Interviewer: What surface does the binder cover on this Zobellviridae tail fiber protein?

The target: MADTLHSSLTGSDLHESKGASSASSGQVAIANGAGAAVFGFLAYSQLTGTPTQPAFSLNGGTVATAPLVKVYTTTASSGQWSVAPTGFTTIWGVFATALDAANPTVATVATVSTSTITGKNVLTNSVTPTGTQATQVLVIGV

The starting binder, a 63-residue minibinder: SEEEEQRRALIQLELQQLQEKLQMLVQIHGYFGGNVDDPEFQQMLEEQYNETLERIAKRRAAA

Predicted structure:
């Protein structure tokens, strides 16, 4: 009786993992804990060890956890603005930028909390807040 | 004039603030761009970056 060469097997004669023909691209065989393997996507949480990630650096230190990054937009009223961030336990940094159509404008940040961030915009040679600038507030934290 | 000098100084401060925002956006994009599959977040970063570049260009042309 002649043995069939493994290299000549096709279709149903191939020794494939159960379910491979139905698996989606990028799936791997995953042990199911009940004596079998099934095809599925690996979740990041299933990897053992901490994967190396680029350090996220804020002025003064390296951040060990992945930050939340959110952008809030508002329109200043008399150069003053306020936004209400959500989802932050701690805020590490705030960047505010403002646009005045006619004049150079610098946004400043006055108060920062996990529920309220306020500031004011300064135009040309005046420290008195003025104008109705579109203001963007980029917030970084956890 | 003194008013012109103060305006030029404020333009430089504004440009510095916008360039600092650009550097932070590049760092955020590098940190998240290879590791997070969130199209709305990626779109927000790209829009912020492009808008900031446009504001820098407009301010420099007006200076």
């Amino acid at each position: 009786m002649a043995d069939t060469l493994h290299s000549s097997l096709t279709g149903s004669d191939l020794h494939e993992s159960k379910g491979a023909s139905s698996a989606s691209s990028g799936q791997v065989a995953i042990a199911n804990g009940a004596g079998a393997a099934v095809f599925g996507f690996l979740a990041y949480s299933q990897l053992t060890g901490t994967p190396t990630q680029p350090a996220f650096s804020l002025n003064g230190g390296t951040v060990a956890t992945a930050p939340l990054v959110k952008v809030y937009t508002t329109t200043a009223s008399s150069g003053q603005w306020s936004v209400a961030p959500t989802g932050f336990t701690t805020i590490w940094g705030v960047f505010a930028t403002a646009l005045d159509a006619a004049n150079p404008t610098v946004a400043t940040v006055a108060t920062v909390s996990t529920s309220t961030i306020t500031g004011k915009n300064v135009l040309t040679n005046s420290v008195t807040p003025t104008g109705t600038q579109a203001t963007q507030v980029l917030v970084i934290g956890v | 004039s003194e008013e012109e000098e103060q305006r030029r100084a404020l333009i430089q401060l504004e440009l510095q603030q916008l360039q600092e925002k650009l550097q932070m956006l590049v760092q955020i994009h590098g940190y998240f761009g290879g590791n997070v599959d969130d199209p709305e977040f990626q779109q927000m970063l790209e829009e912020q970056y492009n808008e900031t570049l446009e504001r820098i260009a407009k301010r420099r042309a007006a200076a």

Designer: Its two helices lie across a largely hydrophobic face of strands, including the target's Val69, Phe95, Leu138 and Ile140, bordered by loops around Pro67 and Pro104. The structures are computed, and each substitution's effect is inferred from a predicted interface, not measured.

Interviewer: What happens to the binder with serine in place of Leu18 and phenylalanine in place of Met24?

Designer: A large predicted loss, with no reliable placement on the target. Both sit on the first helix, Leu18 against the target's Thr97 and Met24 against its Phe95 and Ile140. Serine gives up hydrophobic surface, and a rigid ring may not fit where flexible methionine does.

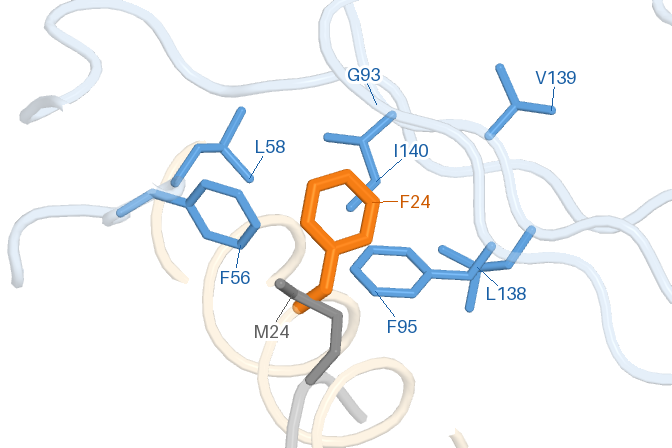
Phenylalanine (orange) in place of the binder's Met24 (gray), with the target's Phe95, Leu138 and Ile140 in blue. Only one of the repeated predictions is pictured each time, with dashes for its possible hydrogen bonds; the discussion ignores those that don't recur across predictions.

Interviewer: And leucine in place of Met44, with alanine in place of Arg55?

Designer: That comes out far behind in the prediction, and the pose becomes uncertain. On the second helix, Met44 rests on the target's Val71, while Arg55 hydrogen-bonds to the backbone of the target's Ala98. Alanine cannot make that bond, though branched leucine could also contribute.

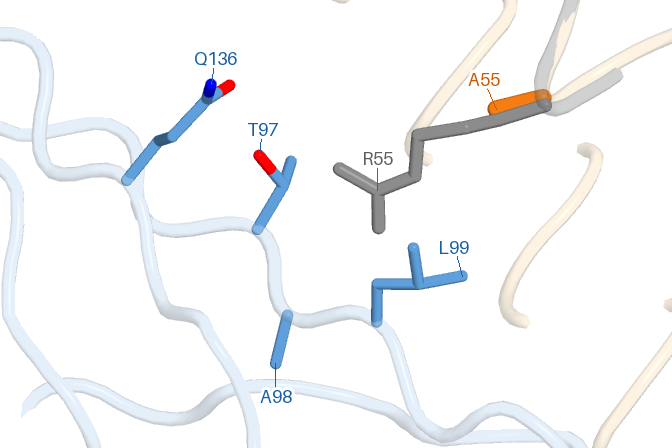
Alanine in place of Arg55, near the target's Thr97, Ala98 and Leu99.

Interviewer: What about lysine in place of Glu14 and serine in place of Glu51?

Designer: The variant is predicted to bind much more weakly, with no dependable pose. Glu14 hydrogen-bonds to the target's Thr105 backbone, and Glu51 to its Gln136. Lysine cannot accept a hydrogen bond as glutamate does, and serine is probably too short.

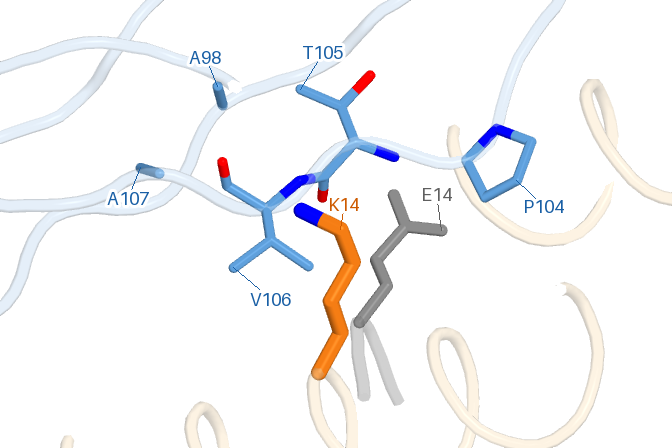
Lysine in place of Glu14, beside the target's Pro104, Thr105 and Val106.

Interviewer: Suppose isoleucine goes in place of Leu10, and alanine in place of Glu51.

Designer: The predicted loss is large, and the binder finds no convincing position. Leu10 nestles among the target's Pro104, Val106, Leu123 and Thr124, where isoleucine's earlier branching may fit poorly. Alanine also removes the bond to the target's Gln136.

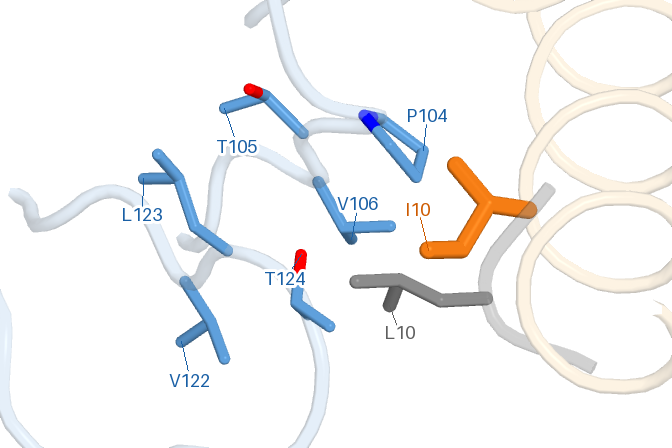
Isoleucine in place of Leu10, among the target's Pro104, Val106, Leu123 and Thr124.

Interviewer: How does phenylalanine in place of Met24 fare with tryptophan in place of Arg55?

Designer: Far behind the starting design in the prediction, with its placement unresolved. Bulky rings replace flexible chains at the target's Phe95 patch and Ala98 backbone. Both variants with Phe24 lose, which suggests crowding, but neither isolates it.

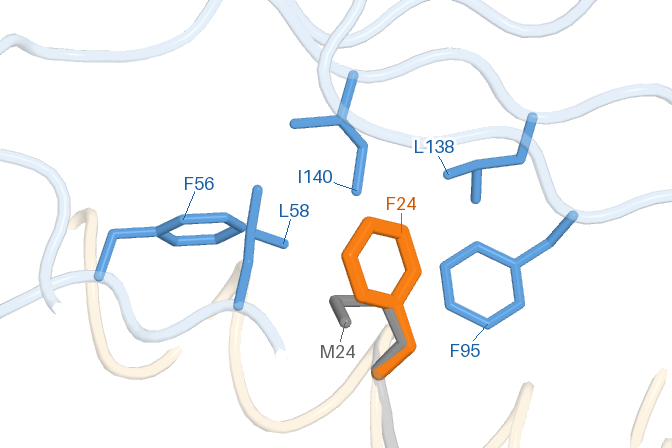
Phenylalanine in place of Met24, facing the target's Phe56, Phe95 and Ile140.

Interviewer: And valine in place of both Glu14 and Phe41?

Designer: Modelled binding is much weaker, and no trustworthy pose emerges. Val14 cannot reproduce the side-chain bond to the target's Thr105, and Val41 may fall short of the target's Val69, which phenylalanine reaches. Valine also suits helices poorly.

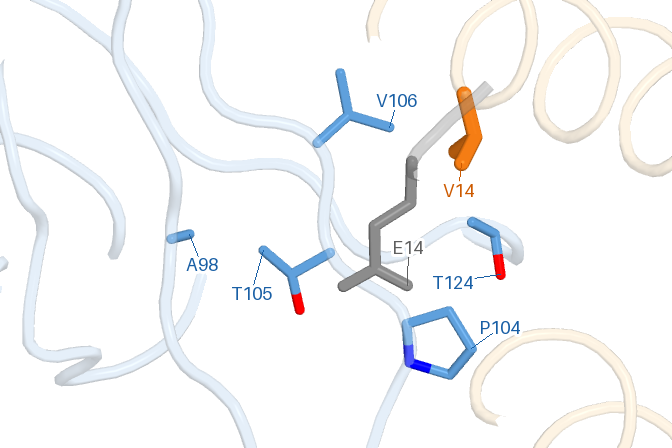
Valine in place of Glu14, near the target's Pro104, Thr105 and Val106.

Interviewer: What follows from alanine in place of Gly30 and glutamine in place of Glu51?

Designer: A predicted gain, making this the best design so far. Position 30 has no lasting target contact either way, but alanine may steady the first helix. Gln51 keeps the bond to the target's Gln136 without the charge. The binder's Gln27 gains a bond to the target's Ser57 backbone, while its Lys21 loses one to Gln136. Either substitution could be responsible, and both carry forward.

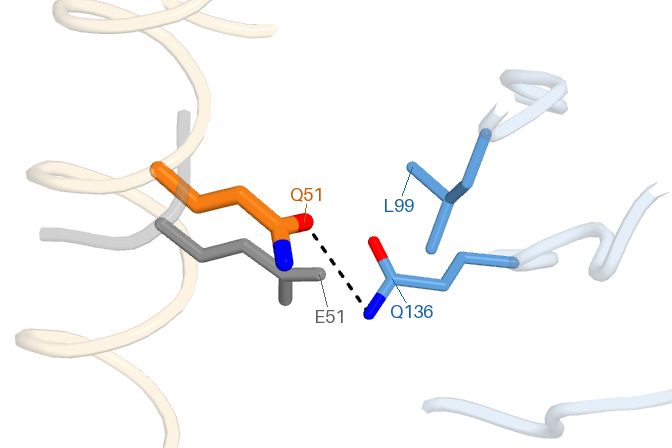
Glutamine in place of Glu51, with the target's Leu99 and Gln136.

Interviewer: On that design, what about arginine in place of Gln6 and tyrosine in place of Phe32?

Designer: It is predicted to bind much more tightly and becomes the best design so far. Gln6 only grazes the target's Asn125, whereas the longer arginine hydrogen-bonds to the backbone of the target's Leu123, Thr124 and Ser126 and lies against Val127. At the helix's other end, Tyr32 keeps phenylalanine's contact with the target's Pro67 and adds a bond to its backbone. Both plausibly help by satisfying exposed loop backbone.

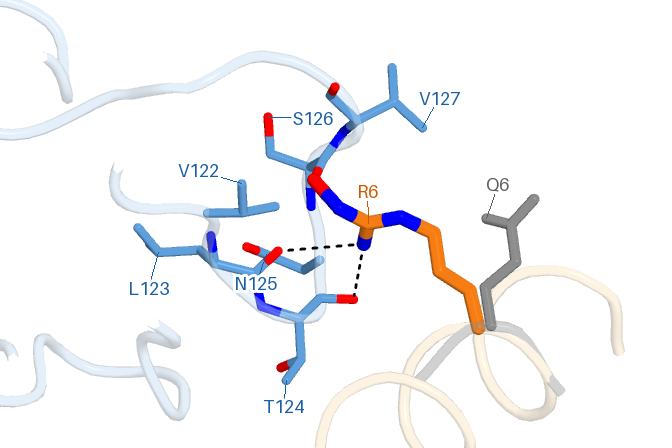
Arginine in place of Gln6, alongside the target's Leu123, Thr124, Ser126 and Val127.

Interviewer: How about isoleucine in place of Glu20 and threonine in place of Arg59?

Designer: That brings a large predicted loss. Ile20 makes fuller contact with the target's Phe95 than glutamate does. But Arg59 forms a salt bridge with the target's Asp100 and bonds to its Thr105 backbone, whereas threonine merely brushes its Pro104. The binder's Arg55 loses its bridge to Asp100 too. The lost polar contacts probably outweigh the new packing.

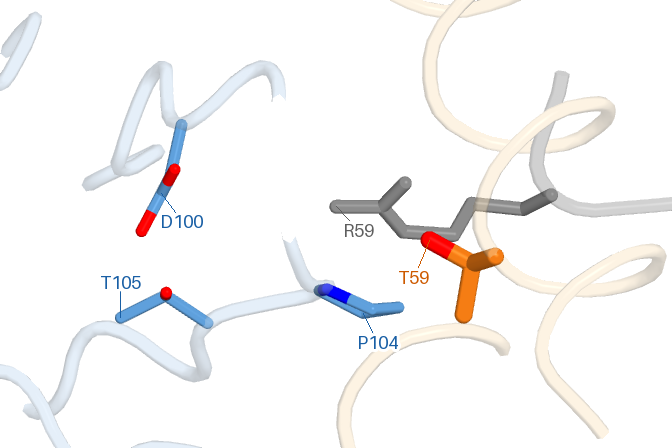
Threonine in place of Arg59, near the target's Asp100, Pro104 and Thr105.

Interviewer: And leucine in place of both His29 and Ala30?

Designer: It comes out behind the best design so far in the prediction. Neither original residue holds the target, and of the leucines only Leu30 skims it, at Pro54. The binder's Tyr31 loses a bond to the target's Ala66 backbone, while its Glu14 and Gln17 regain backbone bonds. These mixed shifts don't clearly explain the result.

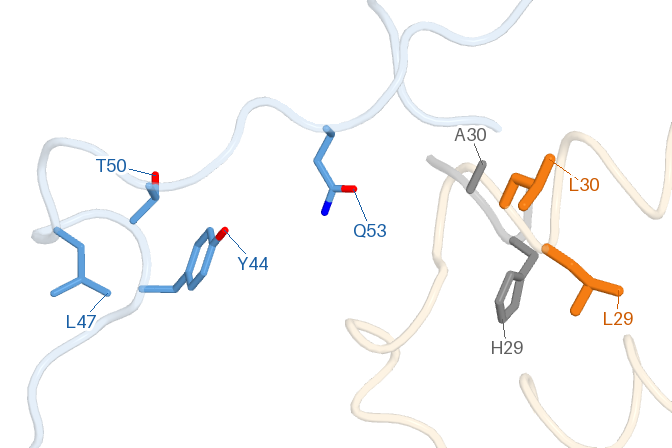
Leucines in place of His29 and Ala30, with the target's Tyr44, Leu47, Thr50 and Gln53.

Interviewer: What does glutamine in place of Tyr31 do, together with leucine in place of Glu46?

Designer: Predicted binding weakens sharply, leaving the pose in doubt. Tyr31 sits against the target's Gln53, Phe56, Ala66 and Pro67 and bonds to the backbone of its Ala64 and Ala66. Glutamine lacks that broad ring. Glu46 makes no regular target contact, so position 31 is the likelier cause.

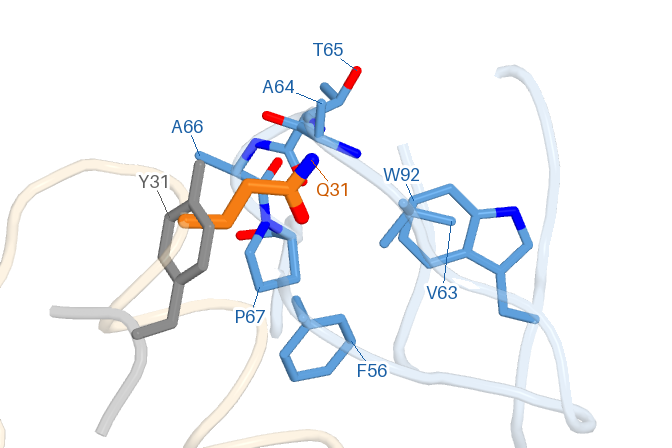
Glutamine in place of Tyr31, among the target's Phe56, Ala64, Ala66 and Pro67.

Interviewer: What about phenylalanine in place of Tyr31, with asparagine in place of Leu18?

Designer: The prediction puts it far behind, with no settled placement. Phenylalanine keeps the ring but lacks the hydroxyl for bonding to the target's backbone. Leu18 now hardly meets the target's Thr97, yet asparagine could destabilize the helix, so the hydroxyl's importance remains an inference.

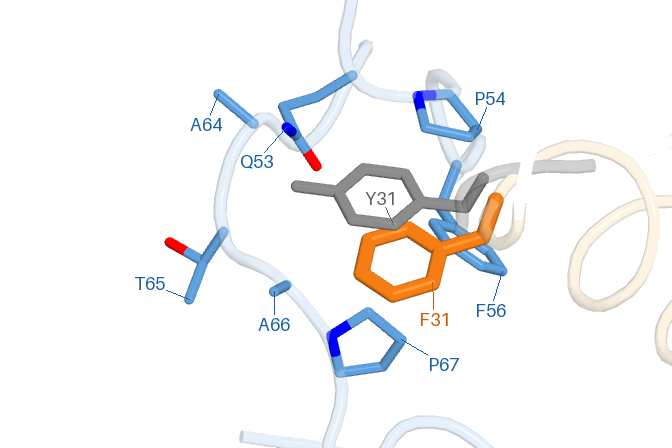
Phenylalanine in place of Tyr31, beside the target's Phe56, Ala64, Ala66 and Pro67.

Interviewer: And arginine in place of Asn35, with aspartate in place of Glu46?

Designer: This comes out ahead in the prediction, and both stay in the best design so far. Arg35, in the loop between the helices, lightly touches the target's Pro51 and Thr52, which asparagine does not. Position 46 still has no stable contact. The binder's Met24 and Tyr31 even give up some packing, so the contacts offer little explanation.

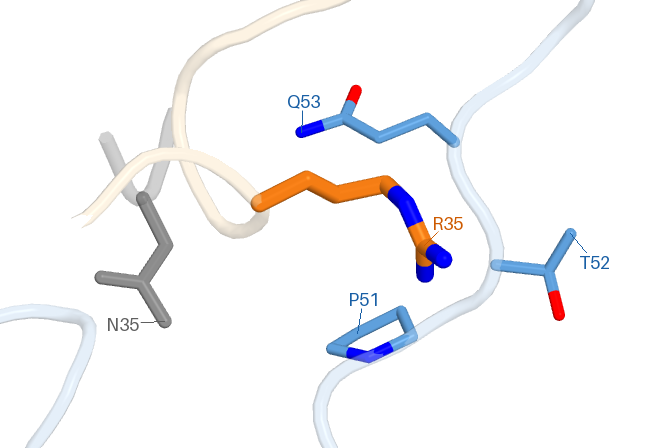
Arginine in place of Asn35, near the target's Pro51, Thr52 and Gln53.

Interviewer: From there, what about histidine in place of Tyr32 and arginine in place of Leu45?

Designer: The result is a large predicted loss and an unreliable pose. Histidine is shorter than tyrosine and may miss the bond to the target's Pro67 backbone. Leu45 sits at the fringe of the target's Val69, where arginine would bring charge toward a hydrophobic surface.

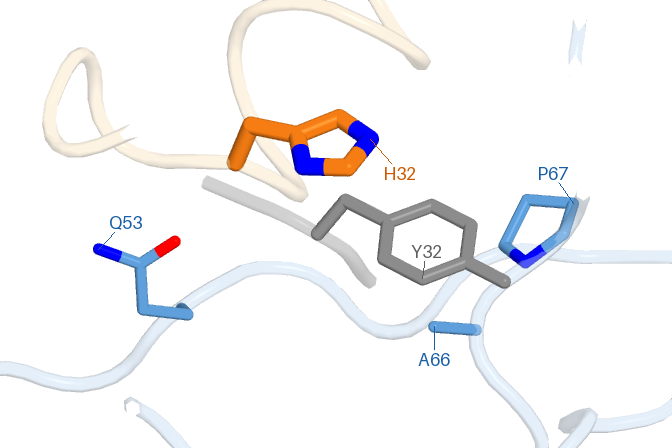
Histidine in place of Tyr32, with the target's Gln53, Ala66 and Pro67.

Interviewer: How do threonine in place of Arg35 and aspartate in place of Arg55 fare?

Designer: Binding is expected to be far weaker, with no clear docking position. Arg35 has only glancing contacts, but Arg55 bonds to the target's Ala98 and Thr105 backbone and pairs with its Asp100. Aspartate would likely repel that residue. Alanine, tryptophan and aspartate at 55 all accompany large losses, suggesting arginine matters, although each comes with another substitution.

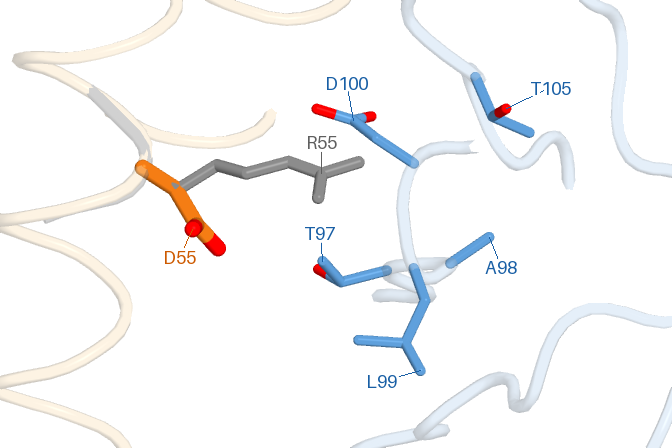
Aspartate in place of Arg55, facing the target's Ala98, Asp100 and Thr105.

Interviewer: And arginine in place of Lys21, with valine in place of Ile28?

Designer: That falls far behind in the prediction and cannot be placed with confidence. Lys21 lies along the target's Phe95 and Leu138, where arginine's wider tip may not fit. Ile28 fills the space between the target's Phe56, Val69 and Ile140, and the smaller valine may leave a gap.

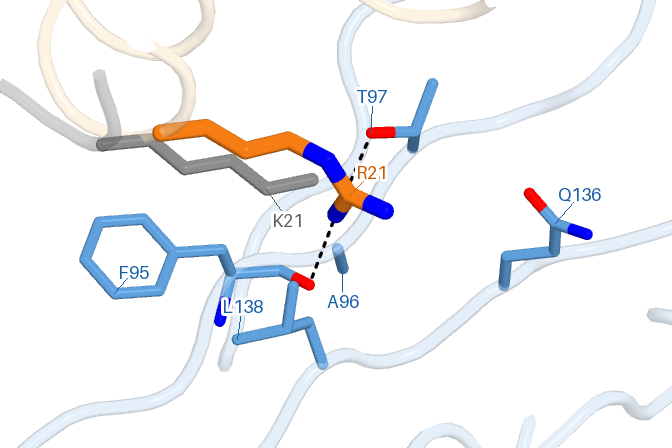
Arginine in place of Lys21, near the target's Phe95, Gln136 and Leu138.

Interviewer: Which design is best overall?

Designer: The one carrying Arg6, Ala30, Tyr32, Arg35, Asp46 and Gln51. It comes out far ahead of the start in the prediction, with a confidently modelled interface.

Its sequence: SEEEERRRALIQLELQQLQEKLQMLVQIHAYYGGRVDDPEFQQMLDEQYNQTLERIAKRRAAA

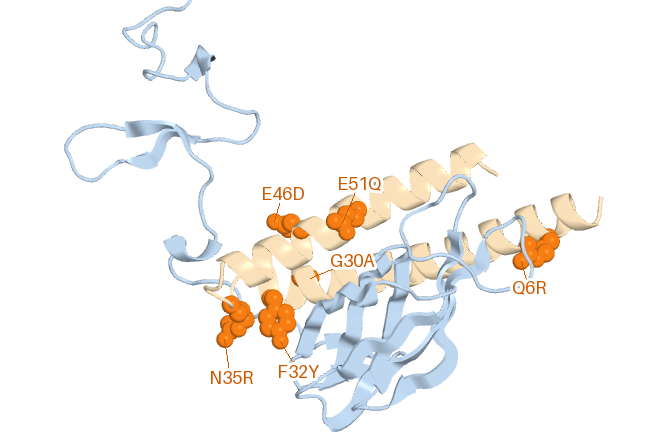
The final complex, with the target pale blue, the binder pale orange and the substituted side chains as orange spheres.

Interviewer: What does this target want from a binder?

Designer: The predictions favor closely fitted hydrophobic side chains on the strands. The binder's Met24 and Ile28, with the long chain of Lys21, cover the target's Phe56, Phe95, Leu138 and Ile140. Phe41 and Met44 cover the target's Val69 and Val71, and Leu10 meets its Val106.

Around the edges, they favor long or aromatic side chains that can hydrogen-bond. That means binder tyrosines at 31 and 32 by the target's Pro67, and arginines at 55 and 59 by its Asp100 and neighbouring backbone. Arg6 and Gln51 belong to winning pairs, but their hydrogen bonds do not persist in the final model, so their roles are less certain.

The predictions argue against shortening these anchors, reversing the charge facing the target's Asp100, or reshaping snug hydrophobic contacts, even conservatively. Because the substitutions come in pairs, each single-position preference remains an inference.